# A minibinder interface on an LGFP repeat-containing protein

The binding site on this LGFP repeat-containing protein from Mycobacteroides poses a mixed chemical problem. Leucine and tyrosine side chains lie among amides, acids and an arginine, many of them on loops, so a binder must cover nonpolar surface while accommodating the polar groups beside it. All structures and binding outcomes described here come from computation, not measurement.

Target sequence: MAKWNTLNDVQKKDLGAPYDNQKETLDRSGVYQQFDGGVLIYRNGEPVYFVWGKIRDTWNENQASQGKLGYPTADEVTESDGSFKSTFEHGTITFKVGDADAKVSLTN

Starting binder sequence: LPEIESVVAEPLWRRKGSVHVVDIILGVEDENGKRTPRGFRTVTAKTRAEAEAAVRRAVAEFDREVRQ

Computed backbone of the complex, before any changes:
């Protein structure tokens, strides 16, 4: 996957090894590949994005691309306060290191 | 109304420390090939093989629930 080749060494280490083969999402509207540390995923016709760690796990628990949040629309970013944020079609997930849980916010 | 032809699953594999965790999106495929998510399960096991078996059990249980 071309996106893998754009990651720096720290990102590759954090993402880890591929944990499963590339697969279609349940409704066939996209493609993903799971890694130990996160996921690379795209909706058909859109760019590939990554979702890491606790945010990836929280997104999975919300049925990933098939749930209320939908697909990621940008790569995960680090906010100015050091927290992590991923933006999805219908909301966001944020995670502050040290917290027990990530926070899901829906835009509906 | 389209009839349900089969169950489908999207197993989302991940690691948590030394254990395997699988978040499973469970759904149905109708006679027109349309897939709709209907359920969700999480399974955990110490080995990949045990996790795979747990996934198969979860899908089988869902299949029975759907078919009544």
């Amino acid at each position: 996957m071309a996106k893998w080749n754009t990651l720096n060494d720290v990102q590759k280490k954090d993402l880890g090894a591929p944990y499963d083969n590339q697969k279609e999402t349940l409704d066939r509207s996209g493609v993903y590949q799971q890694f130990d540390g996160g996921v690379l995923i795209y909706r058909n016709g859109e760019p590939v994005y990554f979702v890491w760690g606790k945010i990836r796990d929280t997104w999975n628990e919300n049925q990933a691309s098939q749930g209320k949040l939908g697909y990621p629309t940008a790569d995960e970013v680090t906010e100015s306060d050091g927290s992590f944020k991923s933006t999805f079609e219908h909301g966001t997930i944020t995670f502050k290191v040290g917290d027990a849980d990530a926070k899901v916010s829906l835009t509906n | 109304l389209p009839e349900i032809e089969s169950v489908v699953a999207e197993p989302l594999w991940r690691r948590k420390g030394s254990v395997h965790v699988v978040d499973i999106i469970l759904g149905v495929e109708d006679e027109n090939g349309k897939r709709t998510p209907r359920g969700f399960r999480t399974v955990t096991a110490k080995t990949r093989a045990e996790a795979e078996a747990a996934v198969r059990r979860a899908v089988a249980e869902f299949d029975r629930e759907v078919r009544q």

The 68-residue minibinder meets the target mainly through three strands. Each candidate is made from, and compared with, the best design so far, called the incumbent.

## The first two binder strands

Should L12T and E29W be made together, predicted recognition of the target deteriorates. On binder strand 1, Leu12 rests against target Tyr32 and Asn60, whereas threonine reaches only Asn60. On strand 2, tryptophan gives up the salt bridge from Glu29 to target Arg28 and finds no lasting partner. Either loss could matter, and neither change is kept.

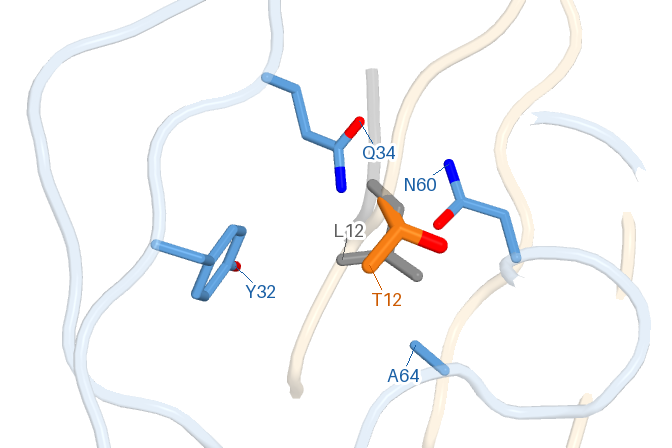
L12T near target Tyr32 and Asn60, with the old side chain gray, the new one orange and target residues blue. Throughout, dashed lines are the polar contacts of just the one model drawn; the discussion ignores those that don't recur across predictions.

V8I leaves the binder's modelled hold on the target about as it was. Valine and isoleucine both touch target Leu26 from strand 1, so the extra carbon apparently adds little. The incumbent stays.

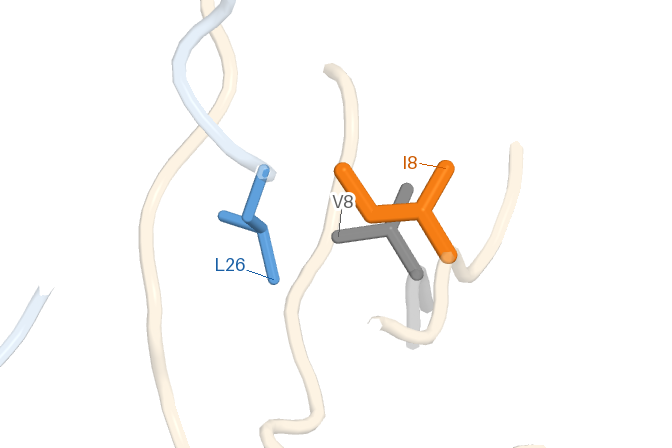
V8I beside target Leu26.

For P11V with H20F, predicted affinity improves over the incumbent. Position 11 on strand 1 only grazes target Tyr32 before and after. On strand 2, His20 packs against and hydrogen bonds to target Tyr19, which phenylalanine merely brushes. These contacts do not explain the gain. Both changes are carried forward.

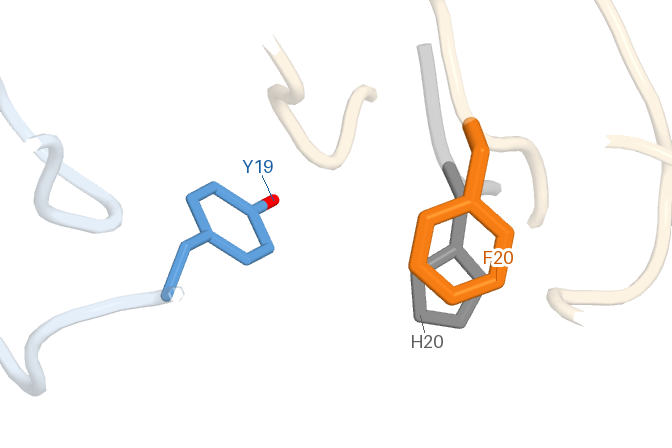
H20F beside target Tyr19.

The prediction for R14N with F20Y is little effect on binding. On strand 1, Arg14's salt bridges to Asp57 and Glu61 of the target helix give way to an asparagine hydrogen bond with target Asn60, while binder Tyr20 makes no stable contact. Binder Lys16 now pairs with Glu61, which may compensate. Neither change is adopted.

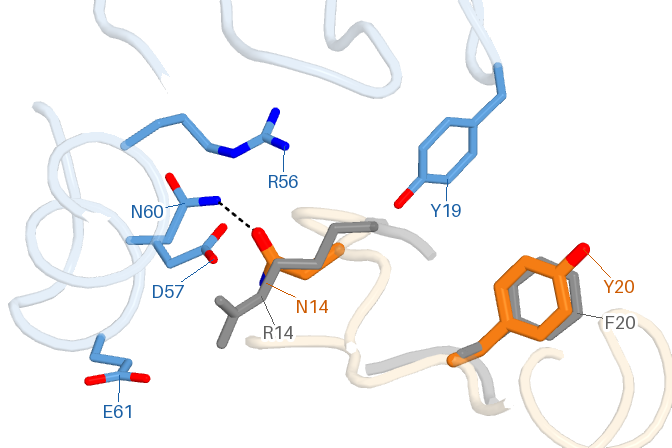
R14N and F20Y with target Tyr19, Asp57, Asn60 and Glu61.

## Around target Leu26, Tyr32 and Gln63

Consider E10T, which is predicted to worsen binding greatly. Glu10 on strand 1 lies against target Thr25, Leu26 and Tyr32 and hydrogen bonds to the Leu26 backbone. With threonine, the binder cannot be placed reliably. The shorter, branched side chain probably cannot reach that backbone, and Glu10 stays.

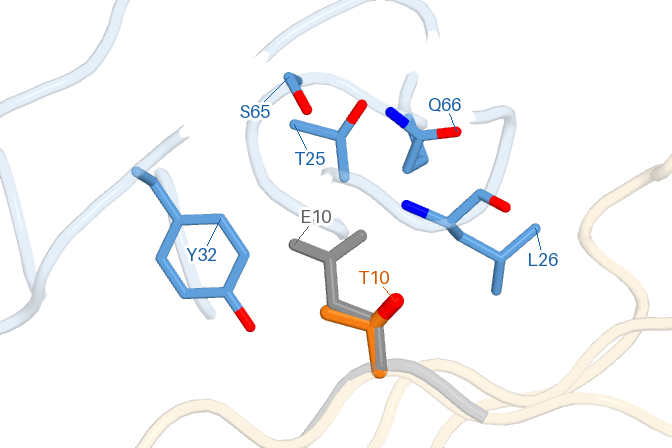
E10T among target Thr25, Leu26 and Tyr32.

The candidate with D23N and I25Q, both on strand 2, is expected to lose affinity and is set aside. Position 23 touches target Asn60 either way. Glutamine trades Ile25's packing against target Leu26, Gln63 and Gln66 for a hydrogen bond to the Gln63 backbone. Binder Glu10 also exchanges its bond to the Leu26 backbone for polar contacts with target Lys23 and Tyr32. The new interactions seem not to repay those lost.

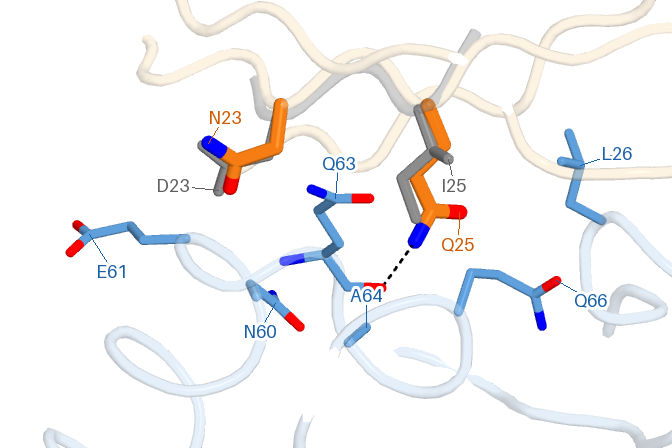
I25Q and D23N with target Leu26, Asn60, Gln63 and Gln66.

If R15V and I25Q are combined, computed recognition deteriorates sharply, and no dependable complex emerges. In the incumbent, Arg15 on strand 1 contacts target Tyr19 and forms a salt bridge with target Asp36. Removing its charge may compound the loss of Ile25 packing, though neither change is tested alone. Both are dropped.

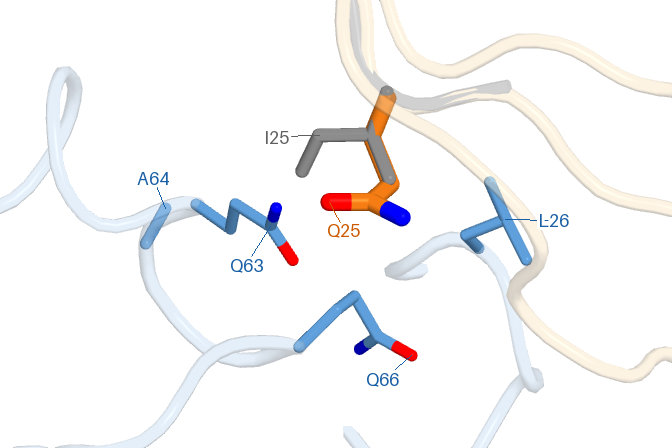
I25Q near target Leu26, Gln63 and Gln66.

E10Y with F40S leaves the predicted hold far looser, with the binder's placement uncertain. Tyrosine puts a bulky ring where Glu10 meets the target backbone, and serine removes the strand 3 ring that covers target Glu61 and Gln63. Either could be responsible, and the incumbent stands.

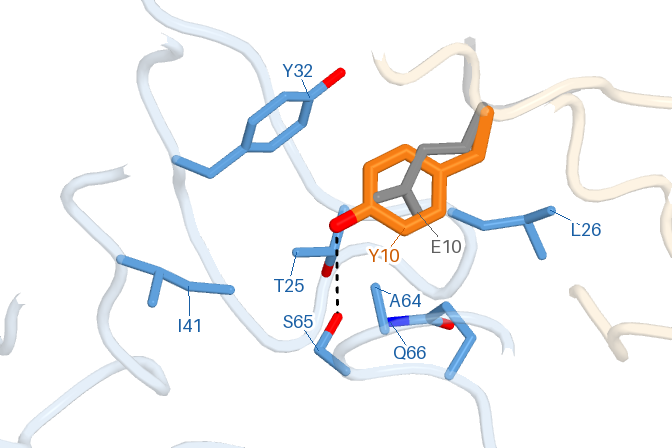
E10Y among target Thr25, Leu26 and Tyr32.

With L12A, modelled affinity is diminished. Like threonine earlier, alanine keeps the contact with target Asn60 but loses Tyr32. This single change suggests that leucine's larger nonpolar surface is useful here, and Leu12 is retained.

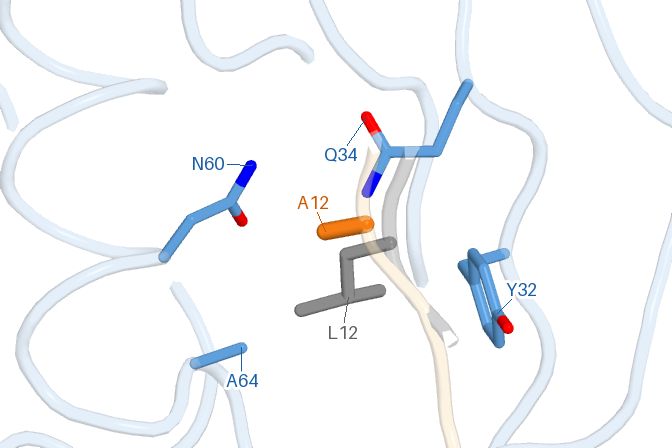
L12A near target Tyr32 and Asn60.

For I25F, the predicted call is much reduced binding, with no well-defined arrangement of the two chains. Phenylalanine is nonpolar too, so its ring probably fits poorly where isoleucine sits among target Leu26, Gln63 and Gln66. Ile25 stays.

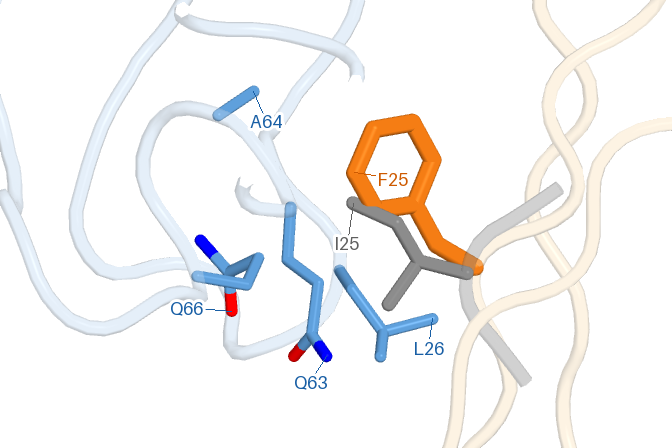
I25F among target Leu26, Gln63 and Gln66.

## The target helix and surrounding loops

Consider P2S with F40L, which tends to leave predicted binding alone. Position 2, in a binder loop, has no persistent target contact in either form. Leu40 covers target Glu61 and Gln63 as phenylalanine does, suggesting that an aromatic ring is not required. The incumbent is unchanged.

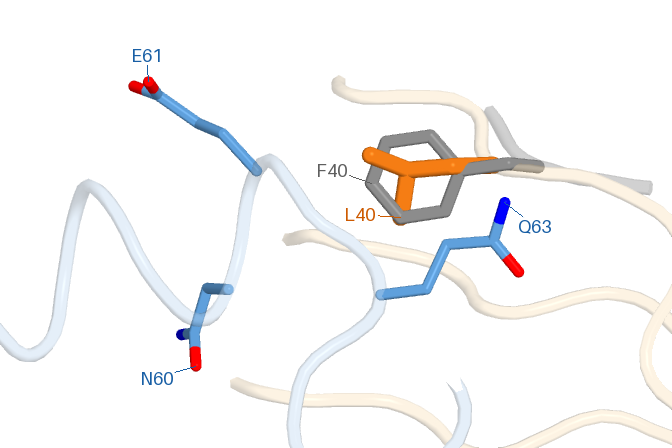
F40L beside target Glu61 and Gln63.

The R14K candidate is expected to roughly keep the incumbent's affinity and does not replace it. Lysine preserves the packing and salt bridge with target Asp57 but loses the bridge to Glu61. As with asparagine, arginine's full set of contacts appears dispensable.

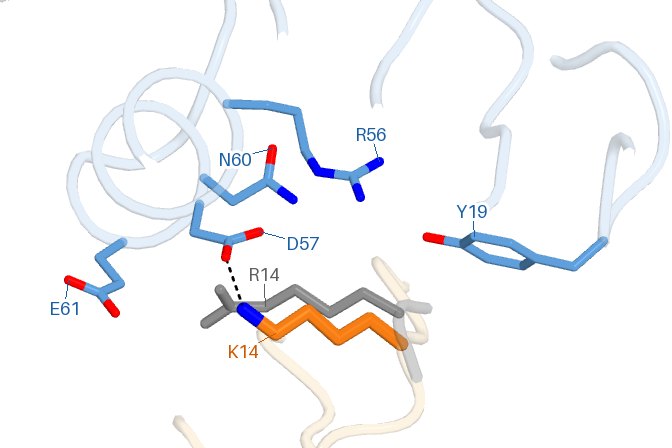
R14K near target Asp57 and Glu61.

Should E10I and R48Y be made, modelled recognition deteriorates severely and the bound geometry becomes unreliable. Arg48, on the binder's helix, only skims target Tyr19 in the incumbent. Suspicion therefore falls mainly on Ile10, whose side chain cannot hydrogen bond to the target backbone, although the effects are not separated. Neither change is kept.

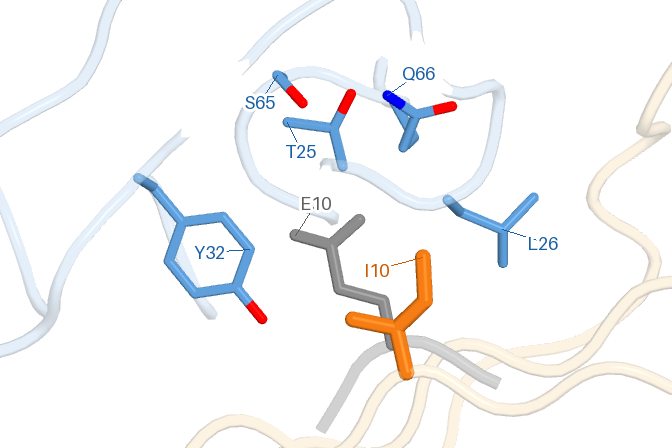
E10I laid onto the earlier design's pose, with target Thr25, Leu26 and Tyr32.

I25W with R35W leaves the computed hold far looser, and the pair is discarded. No trustworthy placement is found. Tryptophan may crowd the space that binder Ile25 occupies, as proposed for phenylalanine. Replacing Arg35 on strand 3 removes a like charge near target Arg28, but could also disturb packing against that residue and target Leu26.

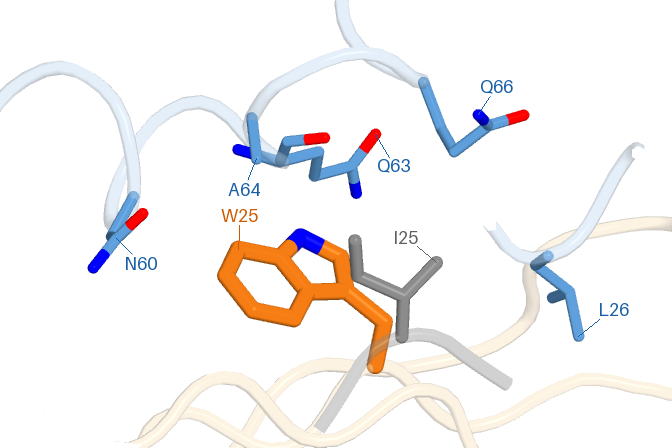
I25W among target Leu26, Gln63 and Gln66.

## The start of strand 1 and the target's Leu26 loop

With E5T, predicted affinity improves, and the change is carried forward. Neither glutamate nor threonine makes sustained target contact from this strand 1 position, although binder Arg14 gains packing against target Glu61. Threonine's preference for strands may help indirectly, but the contacts offer no direct explanation.

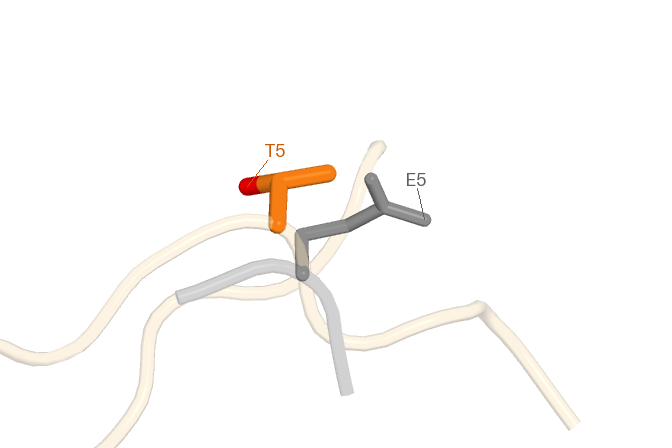
E5T, with no target residue close enough to be drawn.

The prediction for V8E is essentially unchanged binding, so the incumbent stays. Glutamate only brushes target Leu26, where valine packs, and binder Ile25 also loses its contact with that leucine. Close nonpolar contact from position 8 appears unnecessary.

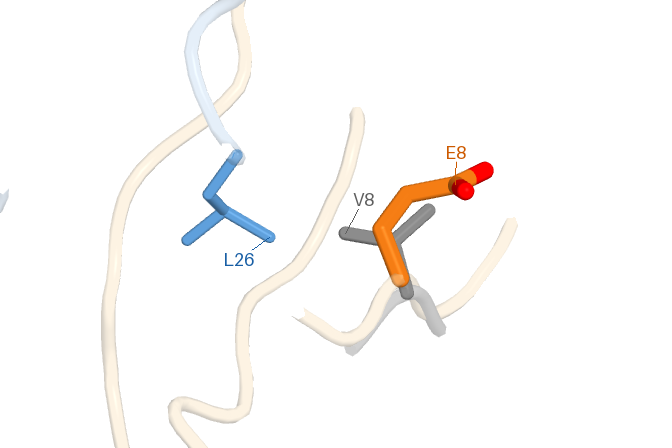
V8E beside target Leu26.

Consider V8D with V19E, which is predicted to improve binding. Asp8 scarcely reaches target Leu26, and binder position 19, on strand 2, has no regular target partner before or after. Elsewhere, binder Trp13 gains a backbone hydrogen bond to target Asn60, and Leu12 shifts from target Tyr32 to Ala64. Binder Arg15 loses its backbone bond to target Tyr19, and Ile25 its contact with target Leu26. A small resettling of the strands may underlie the gain, which cannot be assigned to either change. Both are kept.

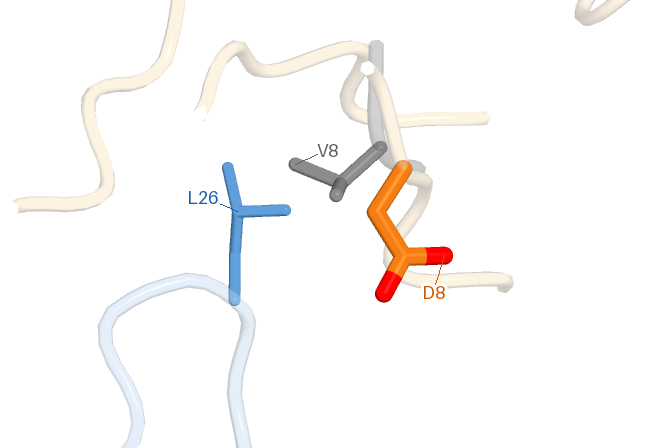
V8D beside target Leu26.

The candidate with L26Y and R35D is expected to lose much of its affinity and is rejected. The binder's own Leu26, on strand 2, hardly touches target Leu26, while Arg35 hydrogen bonds to that target residue's backbone and lies against target Arg28. Aspartate might seem a better charge partner for Arg28, yet no convincing complex results. Lost arginine contacts or the added bulk of tyrosine could each be the cause.

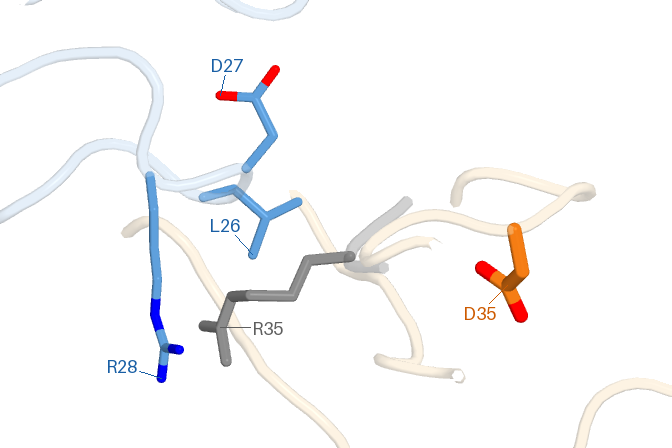
R35D laid onto the earlier design's pose, with target Leu26, Asp27 and Arg28.

## The whole interface

The best design carries E5T, V8D, P11V, V19E and H20F. Its interface is modelled with confidence, and it is predicted to bind far better than the starting design.

Final binder sequence: LPEITSVDAEVLWRRKGSEFVVDIILGVEDENGKRTPRGFRTVTAKTRAEAEAAVRRAVAEFDREVRQ

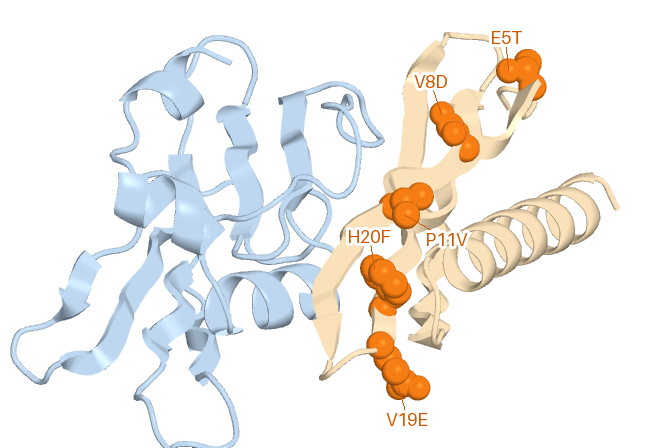
The final complex, with the target pale blue, the binder pale orange and side chains that differ from the start as orange spheres.

The predictions favor an interface built on three binder positions: glutamate at 10 to reach the backbone of target Leu26, leucine at 12 to pack near target Asn60, and a compact, branched hydrophobe, isoleucine, at 25 against target Gln63 and Gln66. Binder Arg15 and Arg35 also seem worth keeping, though that evidence comes only from paired changes. Position 40 accepts leucine as well as phenylalanine, position 14 accepts lysine, and position 8 tolerates both nonpolar and acidic side chains.

The predictions argue against replacing Glu10, shrinking Leu12, or putting an aromatic ring, and probably a polar amide, at position 25. They favor leaving these side chains intact and varying the strand positions around them, including those that make little direct contact with the target.